User: The target is a DUF3168 domain-containing protein from Hyphomicrobiales.

Target sequence: MPSIETQIWLALKGRVQALVLSPTLPIAWPNETYIPSPTQNYLRVTHVPNVNRRLFIGSTEPHQRIGLLQVDVFAKKNQDASVAAEIAGQVAAWFPTDLRLTYGTVAVRITKAPDVAQAIADDTHWLVPTSVEYECFA

Starting antibody Fv, numbered sequentially along each chain: VH: EVQLVESGGGLVQPGGSLRLSCAASGFEVRYYYMHWVRQAPGKGLEWVAAINAYNGNTYYADSVKGRFTISADTSKNTAYLQMNSLRAEDTAVYYCSRLTPNSSENVWGQGTLVTVSS VL: DIQMTQSPSSLSASVGDRVTITCRASQDIYDFLAWYQQKPGKAPKLLIYSADKLRSGVPSRFSGSRSGTDFTLTISSLQPEDFATYYCQQLYDYPWTFGQGTKVEIK

Computed backbone of the complex, before any changes:
Amino acid sequence: MPSIETQIWLALKGRVQALVLSPTLPIAWPNETYIPSPTQNYLRVTHVPNVNRRLFIGSTEPHQRIGLLQVDVFAKKNQDASVAAEIAGQVAAWFPTDLRLTYGTVAVRITKAPDVAQAIADDTHWLVPTSVEYECFA
Amino acid sequence: EVQLVESGGGLVQPGGSLRLSCAASGFEVRYYYMHWVRQAPGKGLEWVAAINAYNGNTYYADSVKGRFTISADTSKNTAYLQMNSLRAEDTAVYYCSRLTPNSSENVWGQGTLVTVSS
Amino acid sequence: DIQMTQSPSSLSASVGDRVTITCRASQDIYDFLAWYQQKPGKAPKLLIYSADKLRSGVPSRFSGSRSGTDFTLTISSLQPEDFATYYCQQLYDYPWTFGQGTKVEIK
Repeated sequence: MPSIETQIWLALKGRVQALVLSPTLPIAWPNETYIPSPTQNYLRVTHVPNVNRRLFIGSTEPHQRIGLLQVDVFAKKNQDASVAAEIAGQVAAWFPTDLRLTYGTVAVRITKAPDVAQAIADDTHWLVPTSVEYECFA
Repeated sequence: EVQLVESGGGLVQPGGSLRLSCAASGFEVRYYYMHWVRQAPGKGLEWVAAINAYNGNTYYADSVKGRFTISADTSKNTAYLQMNSLRAEDTAVYYCSRLTPNSSENVWGQGTLVTVSS
Repeated sequence: DIQMTQSPSSLSASVGDRVTITCRASQDIYDFLAWYQQKPGKAPKLLIYSADKLRSGVPSRFSGSRSGTDFTLTISSLQPEDFATYYCQQLYDYPWTFGQGTKVEIK
């Protein structure tokens, strides 16, 4: 059985692997080589564990484990701004509030509607950060 | 375990209507796209329709647009295919499925036969 | 719409033979292709996803590969249970079209 931290990541990863967009986009996974094409939209995924909050006095009681799943939308340049925004909106809709994701002994819950941030220009792409907040009691 | 069970197939006359059901268990349809795929006797697979059961977004094959409507009832954990103005070429086994492009999480029902003939 | 041209439409082979089935996409679909096996009266069974990834529980004699828009399913040593019809499906853009199918028969 993997550690609690690994189980949280694997629950989140499984949801990203199941992502349905039209058209389907390739995913740049954490710590894996991905070479983007300037003519192709893609997603970059980052897991950002944040805090573990102690809720109980007992040393073996679960903590509230909070973090972010960051799903960055990289849209090719020289398109209407709505293209990147629409992709980010579809990503956000894939992680609705109260979605429960299970792996092993953990259940991860999406705690609010994902945040879609202002676009940032990159050399070859428009970047639209999309942040998915979650919690897990473990 | 994850399961899909289709029902509602049968014999229908051309121009008639039929509603297919796809009951899901082991997962909540509201978090997934649900699909219908059909196969005419002795023929290949043809994708028919998809719905995102959470937000209601739908997609249809050109051969069925305007005649078929895919829907979902999340309270019953069930997807539906309403088929109107049926034609002989709609005769097929209809499969309900949950398809994903980047994972091995494909789920198929056993299919339900629709026969359109006079 | 993306056309999936699958070949051959049928083939005859003996147990132990190496079998190769191909699909060509009418445009770039990247790795978003699945291979299915279907036996008469049964739903399709997923073999390969993401062009070259073997589903858990599928025998290692099955493999997939991609070269540009050309995709290949290979059965390294055909077994009696492998006589079936095989389909590719692109999952890049709607409609998620299938190839025409390849029937693998006993020689």

Advisor: All structures and binding effects here come from computation, not measurement.

User: What does light-chain L91T do?

Advisor: Computed binding drops sharply. The backbone of L91 hydrogen-bonds to target T24, and the mutant has no reliable placement. Threonine could make the same backbone bond, so the leucine side chain may help shape the loop.

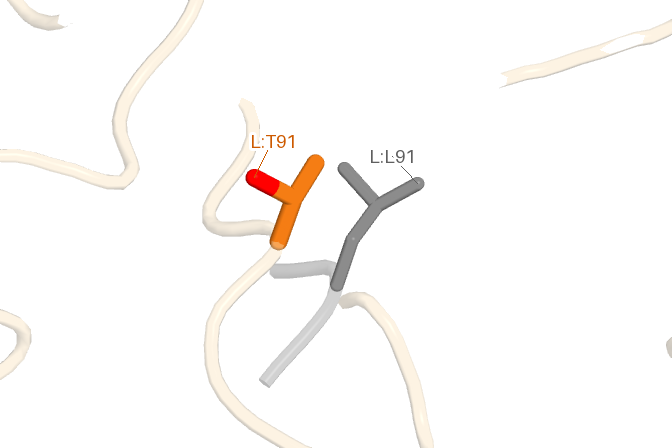
Light-chain L91T, with the old side chain gray and the new one orange; target residues, blue in close-ups, are too distant to appear here. Only one of the repeated predictions is pictured each time, with dashes for its possible hydrogen bonds; the text counts only contacts that most of the models share.

User: What about light-chain Y30N+F32Y?

Advisor: The pair is predicted to be roughly neutral, so the template stays. Y30 packs against and hydrogen-bonds to target Q40, which N30 only grazes. F32 lies against target T24, L25 and P26, whereas Y32 packs against T24 and bonds to the L25 backbone. The light-chain Y94 backbone also gains a bond to target S22, so gains and losses may cancel.

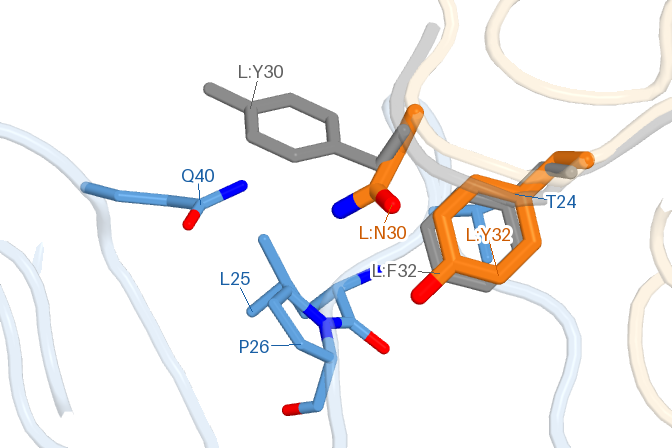
Light-chain Y30N+F32Y with target T24, L25, P26 and Q40.

User: And light-chain D93N?

Advisor: It is predicted to improve binding and becomes the template. Both residues hydrogen-bond to target S22 and rest against P23, but the neighbouring light-chain Y94 backbone now bonds to S22 too. That bond also appears in the neutral pair, so removing the negative charge may be part of the benefit.

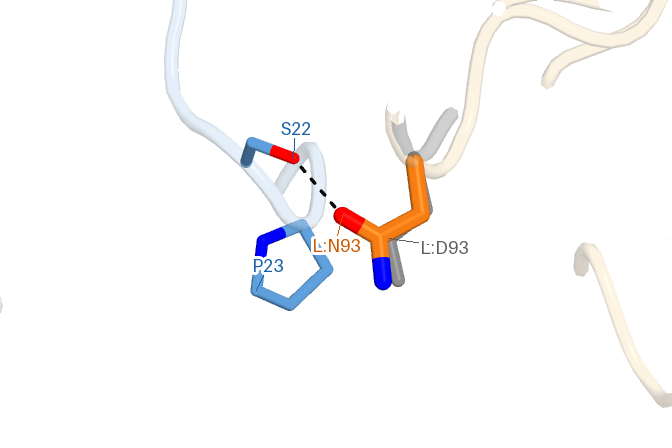
Light-chain D93N with target S22 and P23.

User: How does heavy-chain Y31T+L99V+N102Y fare?

Advisor: Computed binding goes up, and all three substitutions are carried forward. Where N102 only skims the target, Y102 packs against Q17, T24, L25 and I27 and hydrogen-bonds to the L25 backbone. Heavy-chain T100 gains a bond to the backbone of target Q17.

T31 keeps the backbone bond to target R15 but loses packing against target P96 and L99, and heavy-chain V99 makes no lasting contact. The large ring of Y102 is the likeliest source of the gain, though this mutant does not isolate it.

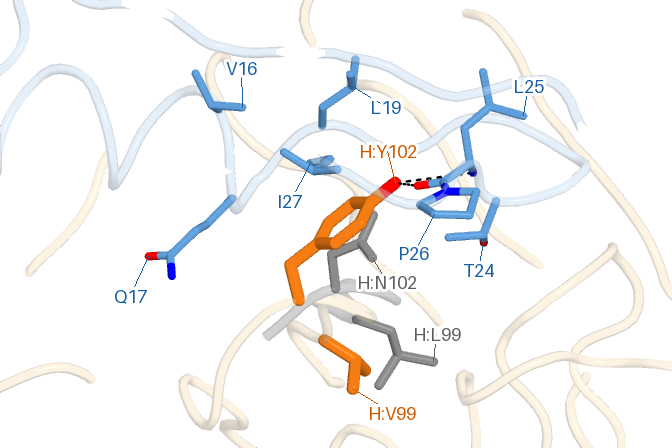
Heavy-chain L99V+N102Y with target residues including Q17, T24, L25 and I27.

User: What happens with heavy-chain Y54D?

Advisor: It is predicted to destabilize the complex severely. Y54 rests against target P96, and with aspartate no dependable binding arrangement emerges. Aromatic rings pack well against proline, and a short, charged side chain probably cannot replace that contact.

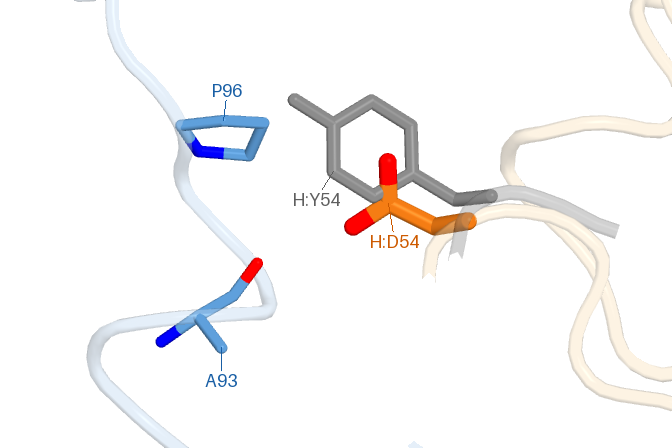
Heavy-chain Y54D laid onto the template's pose, with target A93 and P96.

User: And heavy-chain Y102D+S103A with light-chain Y94L?

Advisor: This mutant is predicted to bind far more weakly, and its position is uncertain. In the template, Y102 covers target Q17, T24, L25 and I27, S103 touches Q17, and Y94 meets V20 and S22. Losing two aromatic rings plausibly costs packing, but the substitutions cannot be judged separately.

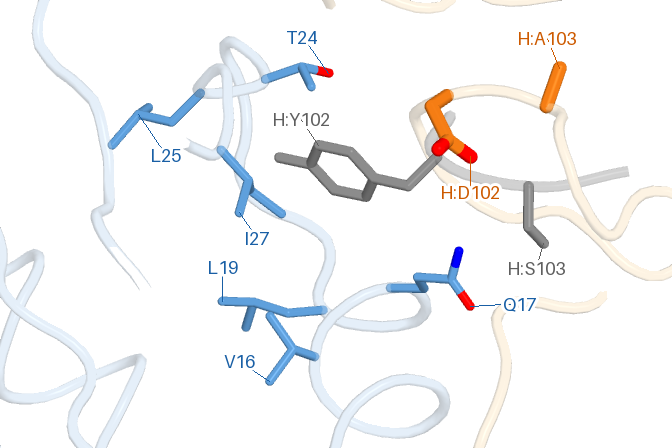
Heavy-chain Y102D+S103A with target residues including Q17, T24, L25 and I27.

User: What of heavy-chain T31S+Y54S with light-chain Y30I?

Advisor: Computed binding falls steeply, leaving no trustworthy structure. The template's T31 backbone bonds to target R15, while Y54 packs against target P96 and Y30 against target Q40. Losing the Y54 ring would fit the Y54D result, although the other substitutions may contribute.

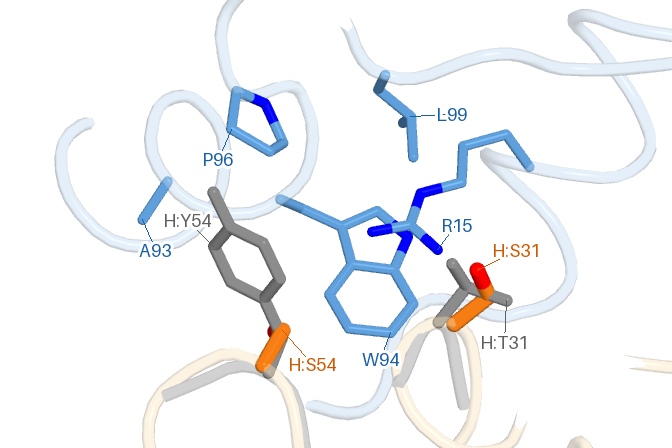
Heavy-chain T31S+Y54S laid onto the template's pose, with target R15, A93, W94, P96 and L99.

User: What does light-chain Y92F do?

Advisor: It is predicted to be strongly deleterious, with no reliable placement. Y92 packs against target P23 and T24 and bonds to T24 through its own backbone. Phenylalanine could do all of this, so the contacts do not explain the result.

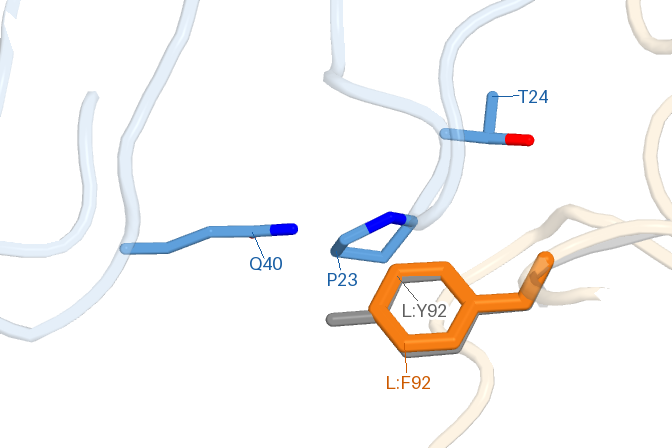
Light-chain Y92F laid onto the template's pose, with target P23, T24 and Q40.

User: How about light-chain Y30N+Y94F?

Advisor: The pair is predicted to stabilize the complex and becomes the template. N30 replaces packing against target Q40 with a hydrogen bond, a natural pairing of two amides. F94 keeps the packing against target V20 and S22 and the backbone bond to S22, so the hydroxyl seems dispensable. Heavy-chain T31 and Y102 also gain packing against target L99 and L19, respectively. Neither substitution can take the credit alone.

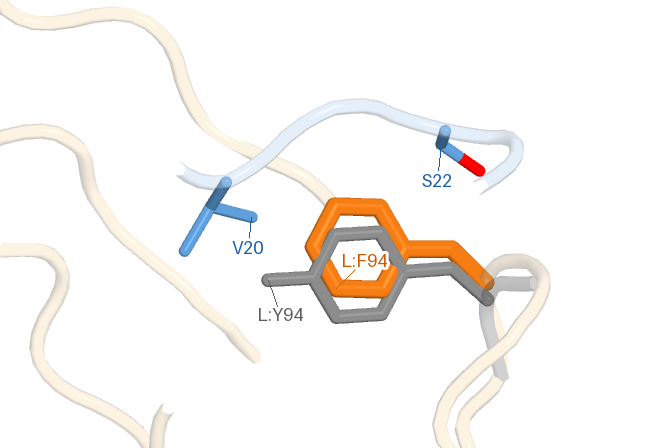
Light-chain Y94F with target V20 and S22.

User: And heavy-chain Y33I+P101L+Y102I?

Advisor: These are predicted to impair binding greatly, and the mutant cannot be placed with confidence. In the template, Y33 lies against target V20 and W94, P101 against T24, and Y102 against Q17, L19, T24 and I27. The replacements are all hydrophobic, which suggests that shape, or the bond from Y102 to target L25, matters too.

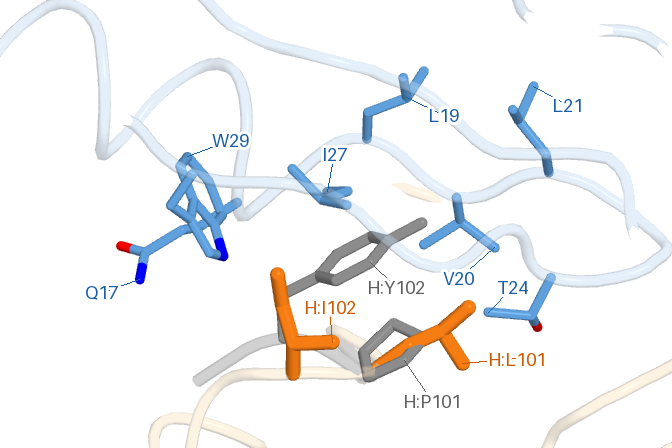
Heavy-chain P101L+Y102I with target residues including Q17, L19, V20, T24 and I27.

User: What about heavy-chain P101L with light-chain N30S?

Advisor: Computed binding goes far down. L101 packs against target V20 instead of T24, and the shorter S30 loses the bond to target Q40. Three other contacts disappear: the heavy-chain T100 bond to target Q17, heavy-chain Y102 packing against target L19, and the light-chain F94 bond to target S22. Rigid proline may hold its loop in shape, though N30S could share the blame.

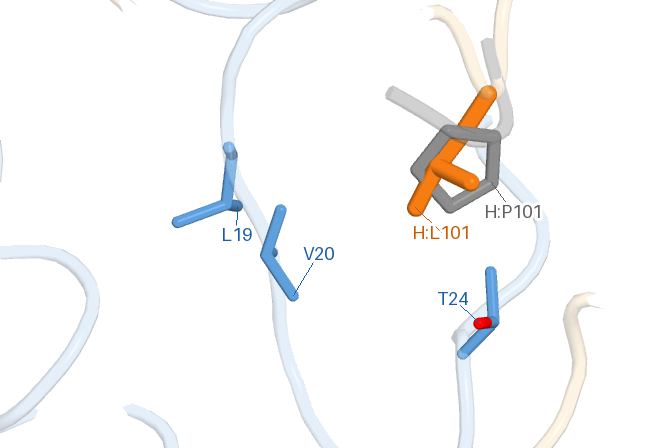
Heavy-chain P101L with target L19, V20 and T24.

User: What does heavy-chain Y102K do?

Advisor: The mutant is predicted to bind much more weakly. Of the tyrosine's contacts, lysine keeps only target I27. The antibody shifts, and heavy-chain T100 and S103 lose their contacts with target Q17. This single substitution suggests that a flexible, charged chain cannot stand in for a broad ring on this partly hydrophobic patch.

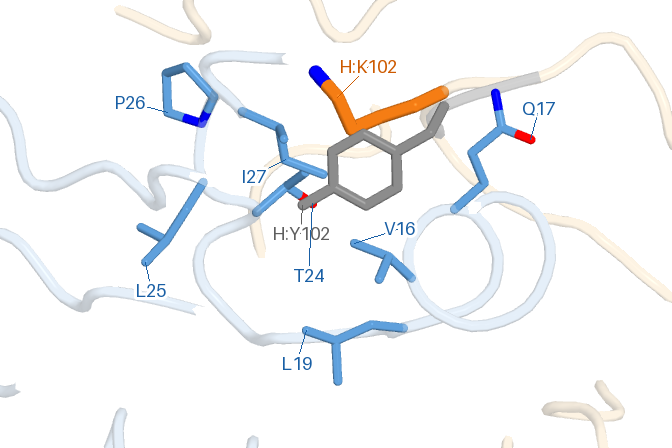
Heavy-chain Y102K with target residues including Q17, L19, T24, L25 and I27.

User: How does heavy-chain E28T+T31Y+Y33F fare?

Advisor: It is predicted to be beneficial and becomes the template. The restored Y31 adds packing against target P96 while keeping target L99 and the backbone bond to R15. F33 meets target V20 and W94 as tyrosine does, and neither E28 nor T28 contacts the target consistently. The Y31 ring is a plausible cause, but its effect is not isolated.

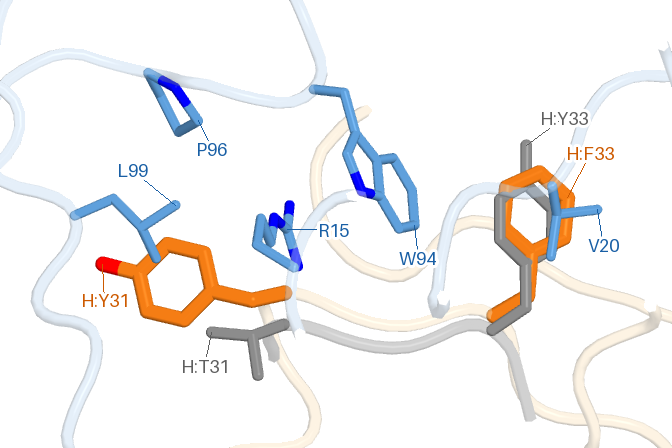
Heavy-chain T31Y+Y33F with target R15, V20, W94, P96 and L99.

User: And heavy-chain Y31H+P101A with light-chain Y92F?

Advisor: Computed binding goes down, so the template stays. H31 keeps target R15 and L99 but loses P96, and A101 only brushes target T24, so reduced packing may explain the decline. F92 retains all the tyrosine's contacts here, which cautions against reading the earlier Y92F result as a need for the hydroxyl.

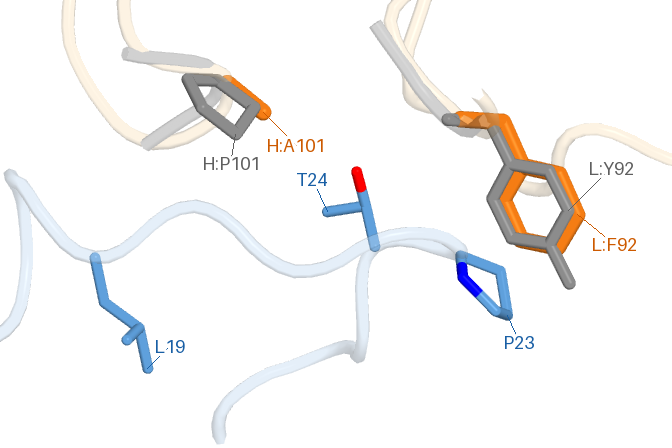
Light-chain Y92F and heavy-chain P101A with target L19, P23 and T24.

User: Which design is best overall?

Advisor: The one carrying heavy-chain E28T+Y33F+L99V+N102Y and light-chain Y30N+D93N+Y94F. It is predicted to bind far more tightly than the starting antibody, with a confidently modelled interface.

Its sequence: VH: EVQLVESGGGLVQPGGSLRLSCAASGFTVRYYFMHWVRQAPGKGLEWVAAINAYNGNTYYADSVKGRFTISADTSKNTAYLQMNSLRAEDTAVYYCSRVTPYSSENVWGQGTLVTVSS VL: DIQMTQSPSSLSASVGDRVTITCRASQDINDFLAWYQQKPGKAPKLLIYSADKLRSGVPSRFSGSRSGTDFTLTISSLQPEDFATYYCQQLYNFPWTFGQGTKVEIK

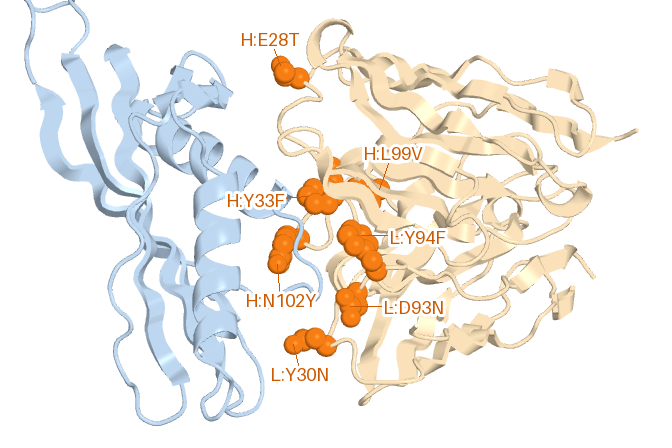
The final complex, with the target pale blue, the antibody pale orange and side chains that differ from the start as orange spheres.

User: What does this target want from a binder?

Advisor: The predictions favor aromatic packing and hydrogen bonds along target Q17 to I27. Heavy-chain Y102 spans this stretch and bonds to its backbone, flanked by T100, P101 and S103. They also favor heavy-chain rings on the neighbouring patch: tyrosines at 31 and 54 against target P96, and phenylalanine or tyrosine at 33 against target V20 and W94.

On the light-chain side, they favor keeping L91 and Y92, whose backbones bond to target T24, and aromatics at 32, 94 and 96 along the same target loop. Neutral amides suit light-chain 93, facing target S22, and, less certainly, light-chain 30, facing target Q40.

They disfavor aspartate at heavy-chain 54, lysine at heavy-chain 102, and light-chain L91T or Y92F. Replacing heavy-chain P101 also looks risky, though that evidence comes only from combined substitutions.